# Redesigning a nanobody against a PqqD family protein, change by change

The target is a PqqD family protein from Alphaproteobacteria; the sequence shown may be one domain of it.

Target sequence: MVTIDTVLVRTDHCLVSEIDNELVMMDVQSGHYFTLDAIGNNIWNRLEQPVRVGDLCVILEQAYAAPLDVITADVLRLLDSMAGEGLVKVAA

The binder is a nanobody, numbered here sequentially from its first residue.

Starting binder sequence: QVQLQESGGGLVQPGGSLRLSCAASGDVDSIFKVGWYRQSPGKQRELVATITSNNFITHVYSVKGRFTISRENAKNAWYLQMNSLKPEDTGVYYCHAETFSGEESWGQGTQVTVSS

Backbone model:
């Protein structure tokens, strides 16, 4: 379960391309493919290096001018979903 | 509690298209994730595609480029556009919803038959 104190980084075993500001990814290990919208694409880019989830949420609050509690709930749910698909992992 | 009703199934020739619809009623604001599953004769129910409230979409490899999940918030409806249909796509397609609290609901299913 992802929390605001979790440090995450994106996986490196996906083929990734951008189409119309959205991200299309294929994980050759799971046999699934995924789509992220523009906000999810932004999050994916920020996970190139390890980042604490709480810090990510603060950055997104500033970028999208939305309440921090709304941003945090949405980000945690998205990251949990991505973790369940093996797209992100806990970093040391 | 969430109730789901599928529609749009039918008989179609190989290479054809169908659009499945899933209409939700009840506590629809509680829905976090909707998915389409299918069950072919003699097989277990399998995932086809999902979409979350924050637009994270998953498709299994076997439907890559052929099926697209989408939603229409104004109608509390989700869709599965199925193109380039193959006989192996034949089965009963079920709509599934998971709420923010983890409660799950299933529709009754709609039959898709791909045959000449």
């Amino acid at each position: 379960m992802v929390t605001i104190d979790t440090v995450l980084v994106r996986t490196d075993h996906c083929l990734v391309s951008e189409i119309d500001n959205e991200l299309v990814m294929m994980d050759v290990q799971s046999g699934h493919y995924f789509t992220l919208d523009a906000i999810g694409n932004n999050i994916w880019n920020r996970l190139e290096q390890p980042v604490r989830v709480g810090d990510l949420c603060v950055i997104l609050e500033q970028a999208y001018a939305a309440p921090l509690d709304v941003i945090t709930a949405d980000v945690l749910r998205l990251l949990d979903s991505m973790a369940g698909e093996g797209l992100v992992k806990v970093a040391a | 509690q969430v109730q789901l009703q599928e529609s749009g199934g039918g008989l179609v020739q190989p290479g054809g298209s169908l659009r499945l619809s899933c209409a939700a009623s009840g506590d629809v604001d509680s829905i976090f994730k909707v998915g389409w599953y299918r069950q072919s004769p003699g097989k277990q129910r399998e995932l086809v595609a999902t979409i979350t409230s924050n637009n994270f979409i998953t498709h299994v490899y076997s439907v890559k480029g052929r099926f697209t999940i989408s939603r229409e918030n104004a109608k509390n409806a989700w869709y599965l556009q199925m193109n380039s249909l193959k006989p192996e796509d034949t089965g009963v397609y079920y709509c599934h919803a998971e709420t923010f609290s983890g409660e799950e609901s299933w529709g009754q299913g709609t039959q898709v038959t791909v045959s000449s």

Everything below about structure and binding comes from computation; none of it has been measured in a laboratory.

## E to A at position 103

The starting design is our first parent sequence. E103 sits in CDR3, the third of the binder's variable loops, and has no steady contact with the target. The change trims a charged side chain down to a single methyl group.

E to A at position 103 is predicted to leave affinity intact, so the parent sequence stays as it was.

A103 has no steady contact with the target either. The likely reason is simple: a side chain that isn't engaged with the target has little direct binding to lose. When you read an interface, it helps to ask first whether a residue is part of it at all.

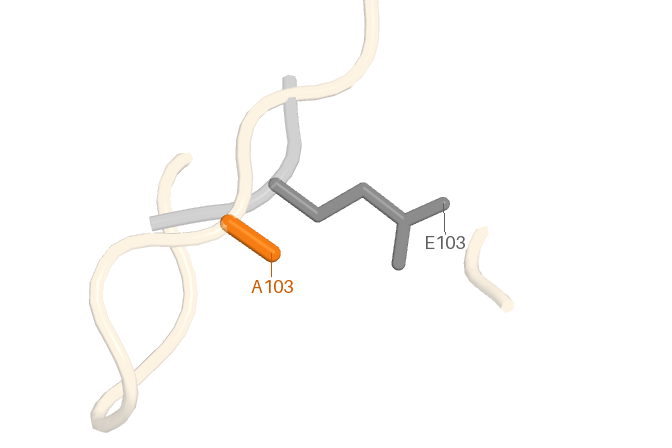
Close-up of E to A at position 103, with the old side chain in gray and the new one in orange; no target residue is close enough to be drawn. These views use one predicted model apiece and draw its polar contacts as dashes; only those that persist from model to model count as bonds in the text.

## I to S at position 57

I57 lies in CDR2. Its backbone hydrogen-bonds with the backbone of the target's T35, on a strand, and its greasy side chain rests against the same residue. The change swaps that branched hydrocarbon for a small hydroxyl group.

If we introduce S at position 57, what we will see, according to the prediction, is tighter binding. The gain is a plain one, and S57 is carried forward into the parent sequence.

The backbone pairing survives, and S57 adds a hydrogen bond from its side chain to T35. A small polar group next to a threonine is a reasonable match, so the extra bond may contribute. This one comparison can't tell us whether it is essential.

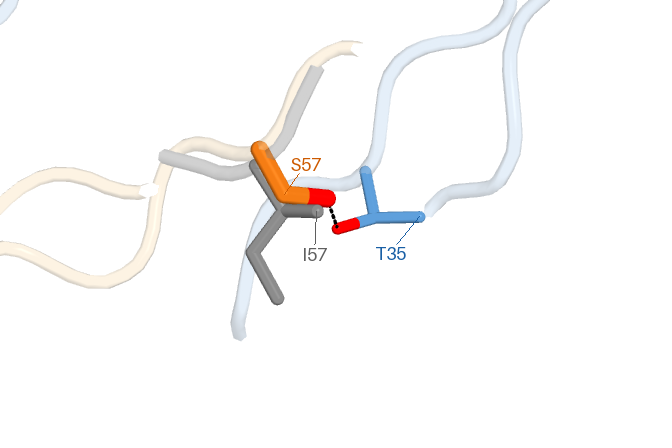
Close-up of I to S at position 57, with the target's T35 drawn.

## F to L at position 56

F56, also in CDR2, touches more of the target than any other binder residue. Its ring meets F34 and L36 on the target's strands, L78, S81, M82 and E85 on a helix, and L87 in a loop. L is still greasy, but it is smaller and has no aromatic ring.

F to L at position 56 — predicted call: worse. The loss is plain, and F56 stays.

L56 keeps its contacts with F34, L36, L78, S81 and M82 but no longer reaches E85 or L87. Elsewhere, the binder's N54 loses its hydrogen bond to the backbone of the target's D74. The probable cause is size: leucine fills less of the space that the phenylalanine ring occupied.

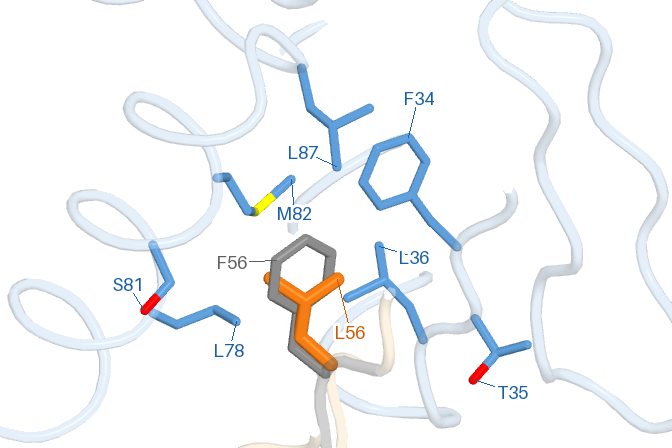
Close-up of F to L at position 56, with the target's F34, T35, L36, L78, S81, M82 and L87 drawn.

## F to E at position 100

F100 is in CDR3, where its ring lies against R77 on the target's helix. The change replaces an aromatic side chain with a negatively charged one, facing a positively charged partner.

Computationally, the binder carrying F to E at position 100 binds comparably to the parent sequence. F100 is therefore kept.

E100 still touches R77 and now forms a salt bridge with it. On paper that looks like a gain, yet the prediction doesn't register one. Perhaps the new charge pairing is offset by the loss of the aromatic surface. An added contact is not automatically added affinity.

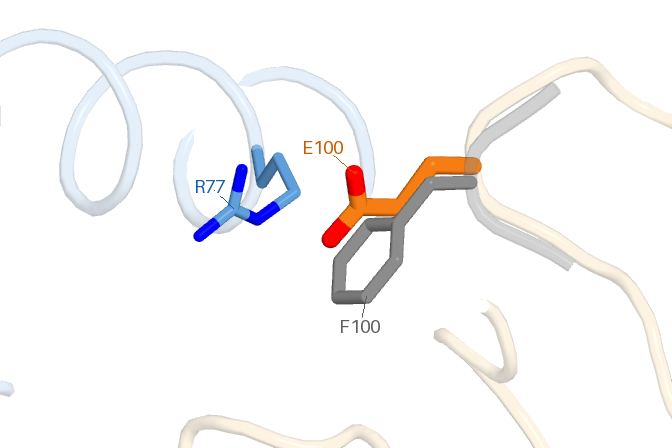
Close-up of F to E at position 100, with the target's R77 drawn.

## N to H at position 55

N55 is in CDR2, where its side chain hydrogen-bonds to D37 in a target loop and sits closely against it. Histidine can also form hydrogen bonds, but it does so from a bulkier ring.

It is the variant with N to H at position 55 whose binding to the target is assessed here, and that binding is predicted to be far weaker than that of the parent sequence. N55 stays.

The model can't settle on a reliable placement for this variant, so we have no trustworthy new contacts to read. The ring may simply be the wrong size and shape for a spot that a compact amide fills.

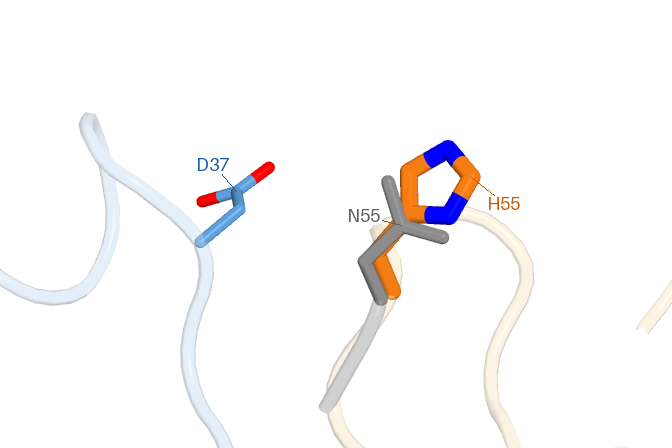
Close-up of N to H at position 55, with the target's D37 drawn.

## N to I at position 54

Next door in CDR2, N54 makes a side-chain hydrogen bond to the backbone of the target's D74 and touches L78, both on the helix. Isoleucine offers L78 a greasy neighbor but has no polar group in its side chain.

If N to I at position 54 is tested, it should, by this prediction, come out far behind the parent sequence. N54 is retained.

Once again the modelled complex has no dependable arrangement, and the contacts of I54 can't be described. A plausible reading is that a purely greasy side chain is a poor fit beside the charged D74 and R77, even with L78 close by.

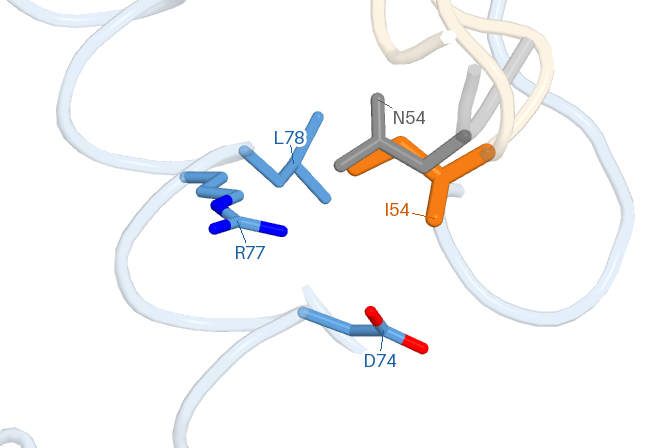
Close-up of N to I at position 54, with the target's D74, R77 and L78 drawn.

## N to V at position 54

The same asparagine now gives way to valine, which is greasy like isoleucine but shorter. The contacts at stake are the same: the hydrogen bond to D74's backbone and the touch on L78.

N to V at position 54 is predicted to diminish affinity, and by a large margin. The parent sequence keeps N54.

This time the new contacts can be seen. V54 lies against D74 and L78, but the hydrogen bond is gone. As with isoleucine, the likely problem is an apolar side chain next to a charged residue, with no polar group to interact with it.

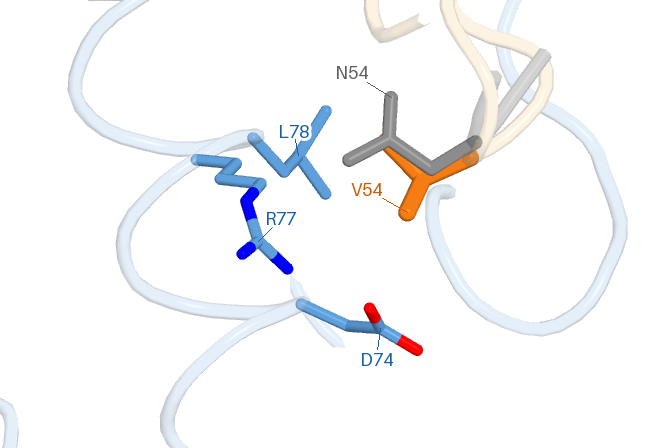
Close-up of N to V at position 54, with the target's D74, R77 and L78 drawn.

## F to H at position 56

We return to F56 and its broad contact with F34, L36, L78, S81, M82, E85 and L87. Histidine keeps a flat aromatic ring, but the ring is smaller and distinctly polar.

If we introduce H at position 56, what we will see, the computation suggests, is much looser binding. F56 remains in place.

No trustworthy pose emerges for H56, so its contacts are unknown. The likely difficulty is polarity: most of the surface around this position is greasy, and a ring that prefers water gains little by being buried there.

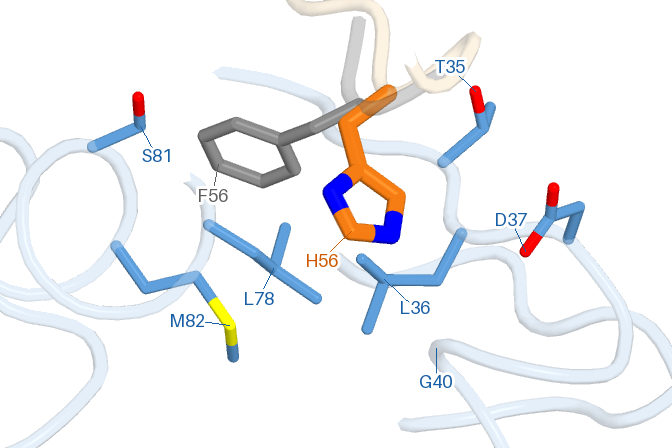
Close-up of F to H at position 56, with the variant laid onto the earlier design's pose and the target's T35, L36, D37, G40, L78, S81 and M82 drawn.

## N to Q at position 54

Glutamine carries the same amide group as asparagine on a side chain one carbon longer. N54, remember, hydrogen-bonds to the backbone of D74 and touches L78.

N to Q at position 54 — predicted call: better. The improvement is plain, and Q54 joins S57 in the parent sequence.

Q54 rests on D74, R77 and L78, adding R77 to the residues touched. The hydrogen bond to D74's backbone is no longer seen, so that bond can't be what position 54 strictly requires. A longer side chain that stays polar may suit this mixed patch of charged and greasy residues better.

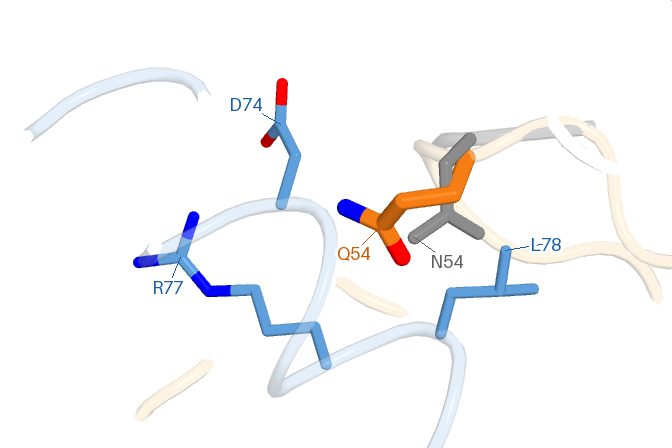
Close-up of N to Q at position 54, with the target's D74, R77 and L78 drawn.

## N to V at position 55

N55 still hydrogen-bonds to the target's D37 and sits against it. Valine is compact, unlike histidine, but its side chain can't form a hydrogen bond.

Computationally, the binder carrying N to V at position 55 binds far less favorably than the parent sequence. N55 is kept.

The modelling yields no convincing placement, so there are no new contacts to interpret. The probable reason is the lost polar group: valine has nothing to offer the charged D37. Taken with the histidine variant, this suggests that both compactness and polarity matter here.

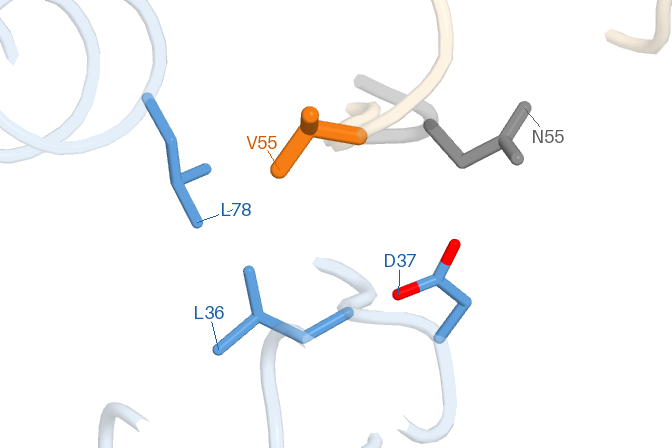
Close-up of N to V at position 55, with the variant laid onto the earlier design's pose and the target's L36, D37 and L78 drawn.

## F to Y at position 56

Tyrosine is phenylalanine with a hydroxyl group at the tip of the ring. It is the closest relative F56 has, and F56 still covers F34, L36, L78, S81, M82, E85 and L87.

It is the variant with F to Y at position 56 whose binding to the target is assessed here, and that binding is predicted to be far weaker than that of the parent sequence. F56 stays.

The model finds no position for Y56 that it can support. Since the ring itself is preserved, the added hydroxyl is the natural suspect: it brings extra bulk and polarity to a crowded, mostly greasy site.

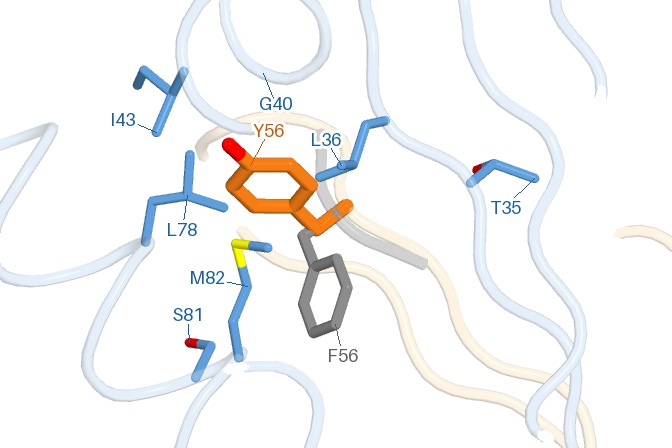
Close-up of F to Y at position 56, with the variant laid onto the earlier design's pose and the target's T35, L36, G40, I43, L78, S81 and M82 drawn.

## T to K at position 58

T58, near the end of CDR2, touches only F34 on the target's strand. Lysine is much longer and positively charged, and the negatively charged E85 lies nearby on the helix.

If T to K at position 58 is tested, it should, on these predictions, come out ahead of the parent sequence. The gain is plain, and K58 is carried forward alongside Q54 and S57.

K58 keeps the contact with F34, adds H32 and E85, and forms a salt bridge with E85. Opposite charges attract, and the longer chain covers more of the target, so both probably help.

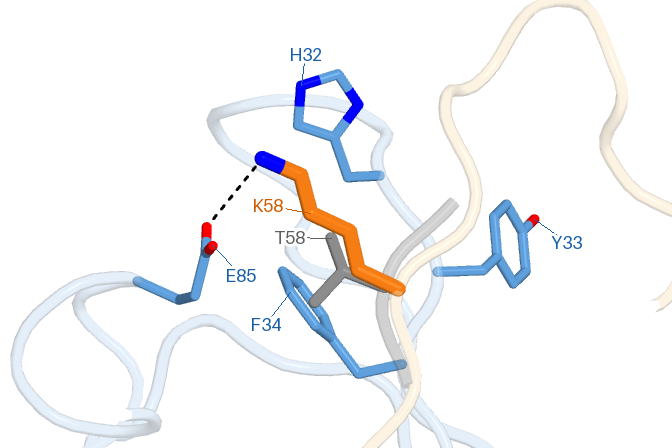
Close-up of T to K at position 58, with the target's H32, Y33, F34 and E85 drawn.

## F to Y at position 56, with K58 in place

The same change is now made in a different setting, because the parent sequence carries K58. F56 has kept all its contacts: F34, L36, L78, S81, M82, E85 and L87.

F to Y at position 56 is again predicted to diminish affinity by a large margin. F56 remains.

As before, Y56 has no reliable modelled placement. The new lysine doesn't rescue the change, which fits the idea that the extra hydroxyl is poorly accommodated at this site.

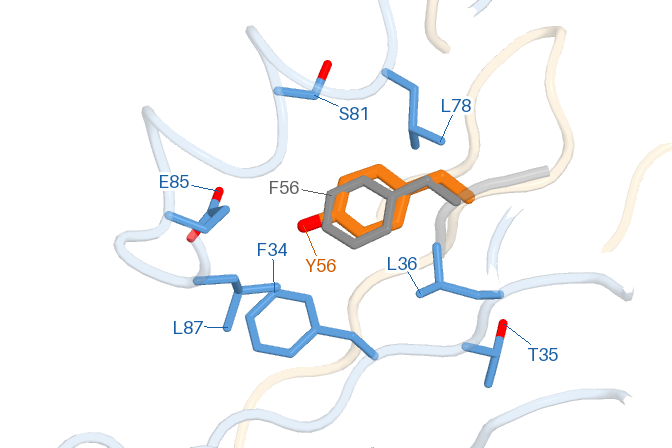
Close-up of F to Y at position 56 in the parent carrying K58, with the target's F34, T35, L36, L78, S81, E85 and L87 drawn.

## S to L at position 57

S57 pairs with the backbone of T35 through its own backbone and adds a side-chain hydrogen bond to T35. Leucine can't make that second bond, but it offers a larger greasy surface.

If we introduce L at position 57, what we will see is steady binding, at least as predicted. The parent sequence keeps S57.

L57 preserves the backbone pairing and rests its side chain on T35. It seems that greasy contact can stand in for the serine's hydrogen bond. That bond is therefore not indispensable, and the contacts alone don't explain why serine is favored over the original isoleucine.

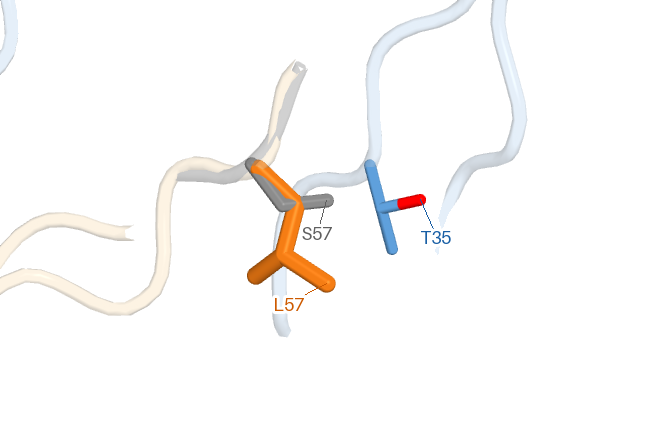
Close-up of S to L at position 57, with the target's T35 drawn.

## K to Y at position 58

K58 touches H32, F34 and E85 and holds a salt bridge with E85. Tyrosine is large enough to cover similar ground, but it is uncharged.

K to Y at position 58 — predicted call: far worse. K58 stays.

Y58 still touches all three residues and gains a hydrogen bond to H32. Nearby, the binder's S57, H59 and F67 pick up contacts with T35 or Y33, while V60 lets go of H32. The clearest loss is the salt bridge with E85, which probably matters, though the contacts don't fully account for so large a drop.

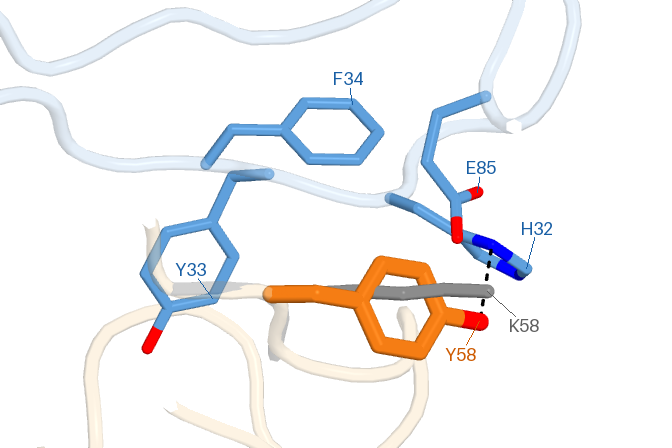
Close-up of K to Y at position 58, with the target's H32, Y33, F34 and E85 drawn.

## K to D at position 58

This change reverses the charge. Where K58 pairs with E85 and touches H32 and F34, aspartate brings a short, negatively charged side chain.

Computationally, the binder carrying K to D at position 58 binds far less favorably than the parent sequence. K58 is retained.

D58 hydrogen-bonds to H32 and still touches F34, but its negative charge now sits close to that of E85. H59 gains a contact with Y33, and V60 loses H32. Repulsion between like charges, in place of attraction, is the likely reason.

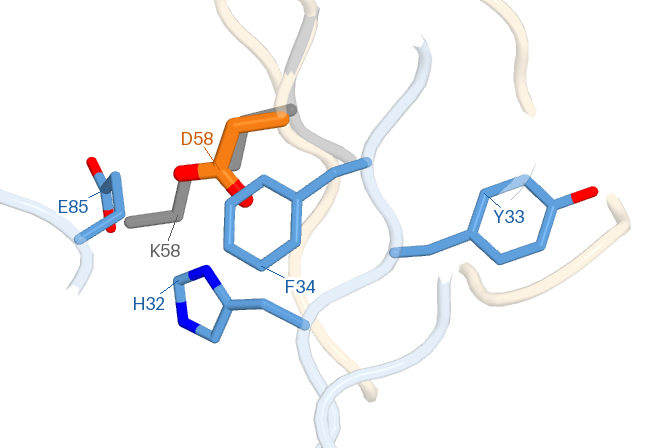
Close-up of K to D at position 58, with the target's H32, Y33, F34 and E85 drawn.

## K to I at position 58

Isoleucine removes the charge without reversing it. At stake are K58's contacts with H32, F34 and E85, including the salt bridge.

It is the variant with K to I at position 58 whose binding to the target is assessed here, and that binding is predicted to be far weaker than that of the parent sequence. K58 stays.

I58 touches F34 and E85 but not H32, and the salt bridge is gone. The binder's F32, in CDR1, gains a contact with R77, which evidently doesn't compensate. A greasy side chain probably leaves E85 without a suitable partner.

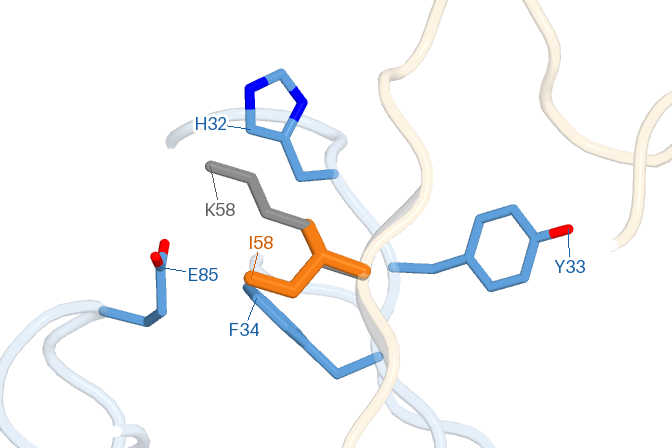
Close-up of K to I at position 58, with the target's H32, Y33, F34 and E85 drawn.

## F to N at position 56

Finally, F56 gives way to asparagine, which is small, polar and not aromatic. The contacts in question are the familiar ones: F34, L36, L78, S81, M82, E85 and L87.

If F to N at position 56 is tested, it should, by prediction, come out far behind the parent sequence. F56 is kept.

No dependable placement is found for N56. Asparagine gives up both the bulk and the greasy character of phenylalanine, and either loss could plausibly hurt here.

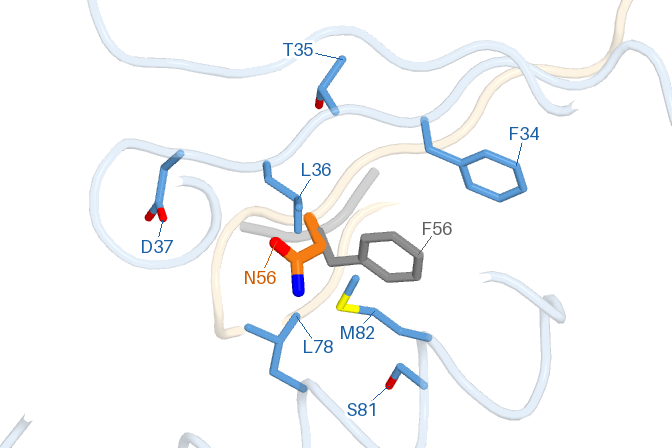
Close-up of F to N at position 56, with the variant laid onto the earlier design's pose and the target's F34, T35, L36, D37, L78, S81 and M82 drawn.

## The best design

The overall best is the parent sequence carrying Q54, S57 and K58. It is predicted to bind far better than the starting design, and its modelled interface is a confident one.

Final binder sequence: QVQLQESGGGLVQPGGSLRLSCAASGDVDSIFKVGWYRQSPGKQRELVATITSQNFSKHVYSVKGRFTISRENAKNAWYLQMNSLKPEDTGVYYCHAETFSGEESWGQGTQVTVSS

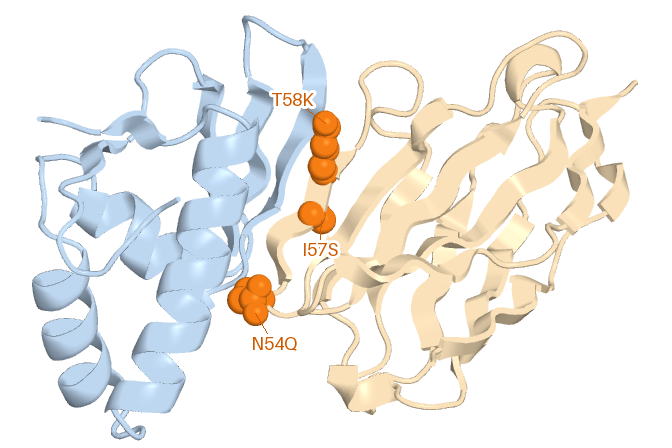
The whole final complex, with the target in pale blue, the binder in pale orange and the side chains that differ from the start shown as orange spheres.

## What this target wants from a binder

CDR2 carries most of the interface, lying across the target's strand from H32 to L36 and the neighboring helix from D74 to E85.

At position 56 the predictions favor phenylalanine. It fills a largely greasy site, and leucine, the one other greasy residue tried, costs less than histidine, tyrosine or asparagine. Avoid polar groups here, even one as small as tyrosine's hydroxyl.

At position 55 they favor asparagine, a compact polar partner for D37. Neither a bulkier ring nor a greasy side chain is tolerated. At position 54 they favor a polar amide with some reach: glutamine over asparagine, and either one over valine or isoleucine.

At position 58 they favor lysine, whose positive charge answers E85. Avoid a negative charge, and don't expect tyrosine or isoleucine to substitute, even though both still touch E85.

Position 57 is more forgiving. Its backbone pairing with T35 persists in every variant, serine is predicted to improve on isoleucine, and leucine matches serine. In CDR3, position 100 accepts either phenylalanine or glutamate against R77, and position 103 has little say in binding.

The broader lesson is to match the character of each patch, not to count contacts: greasy bulk in the greasy site, a compact amide at D37, and positive charge beside E85.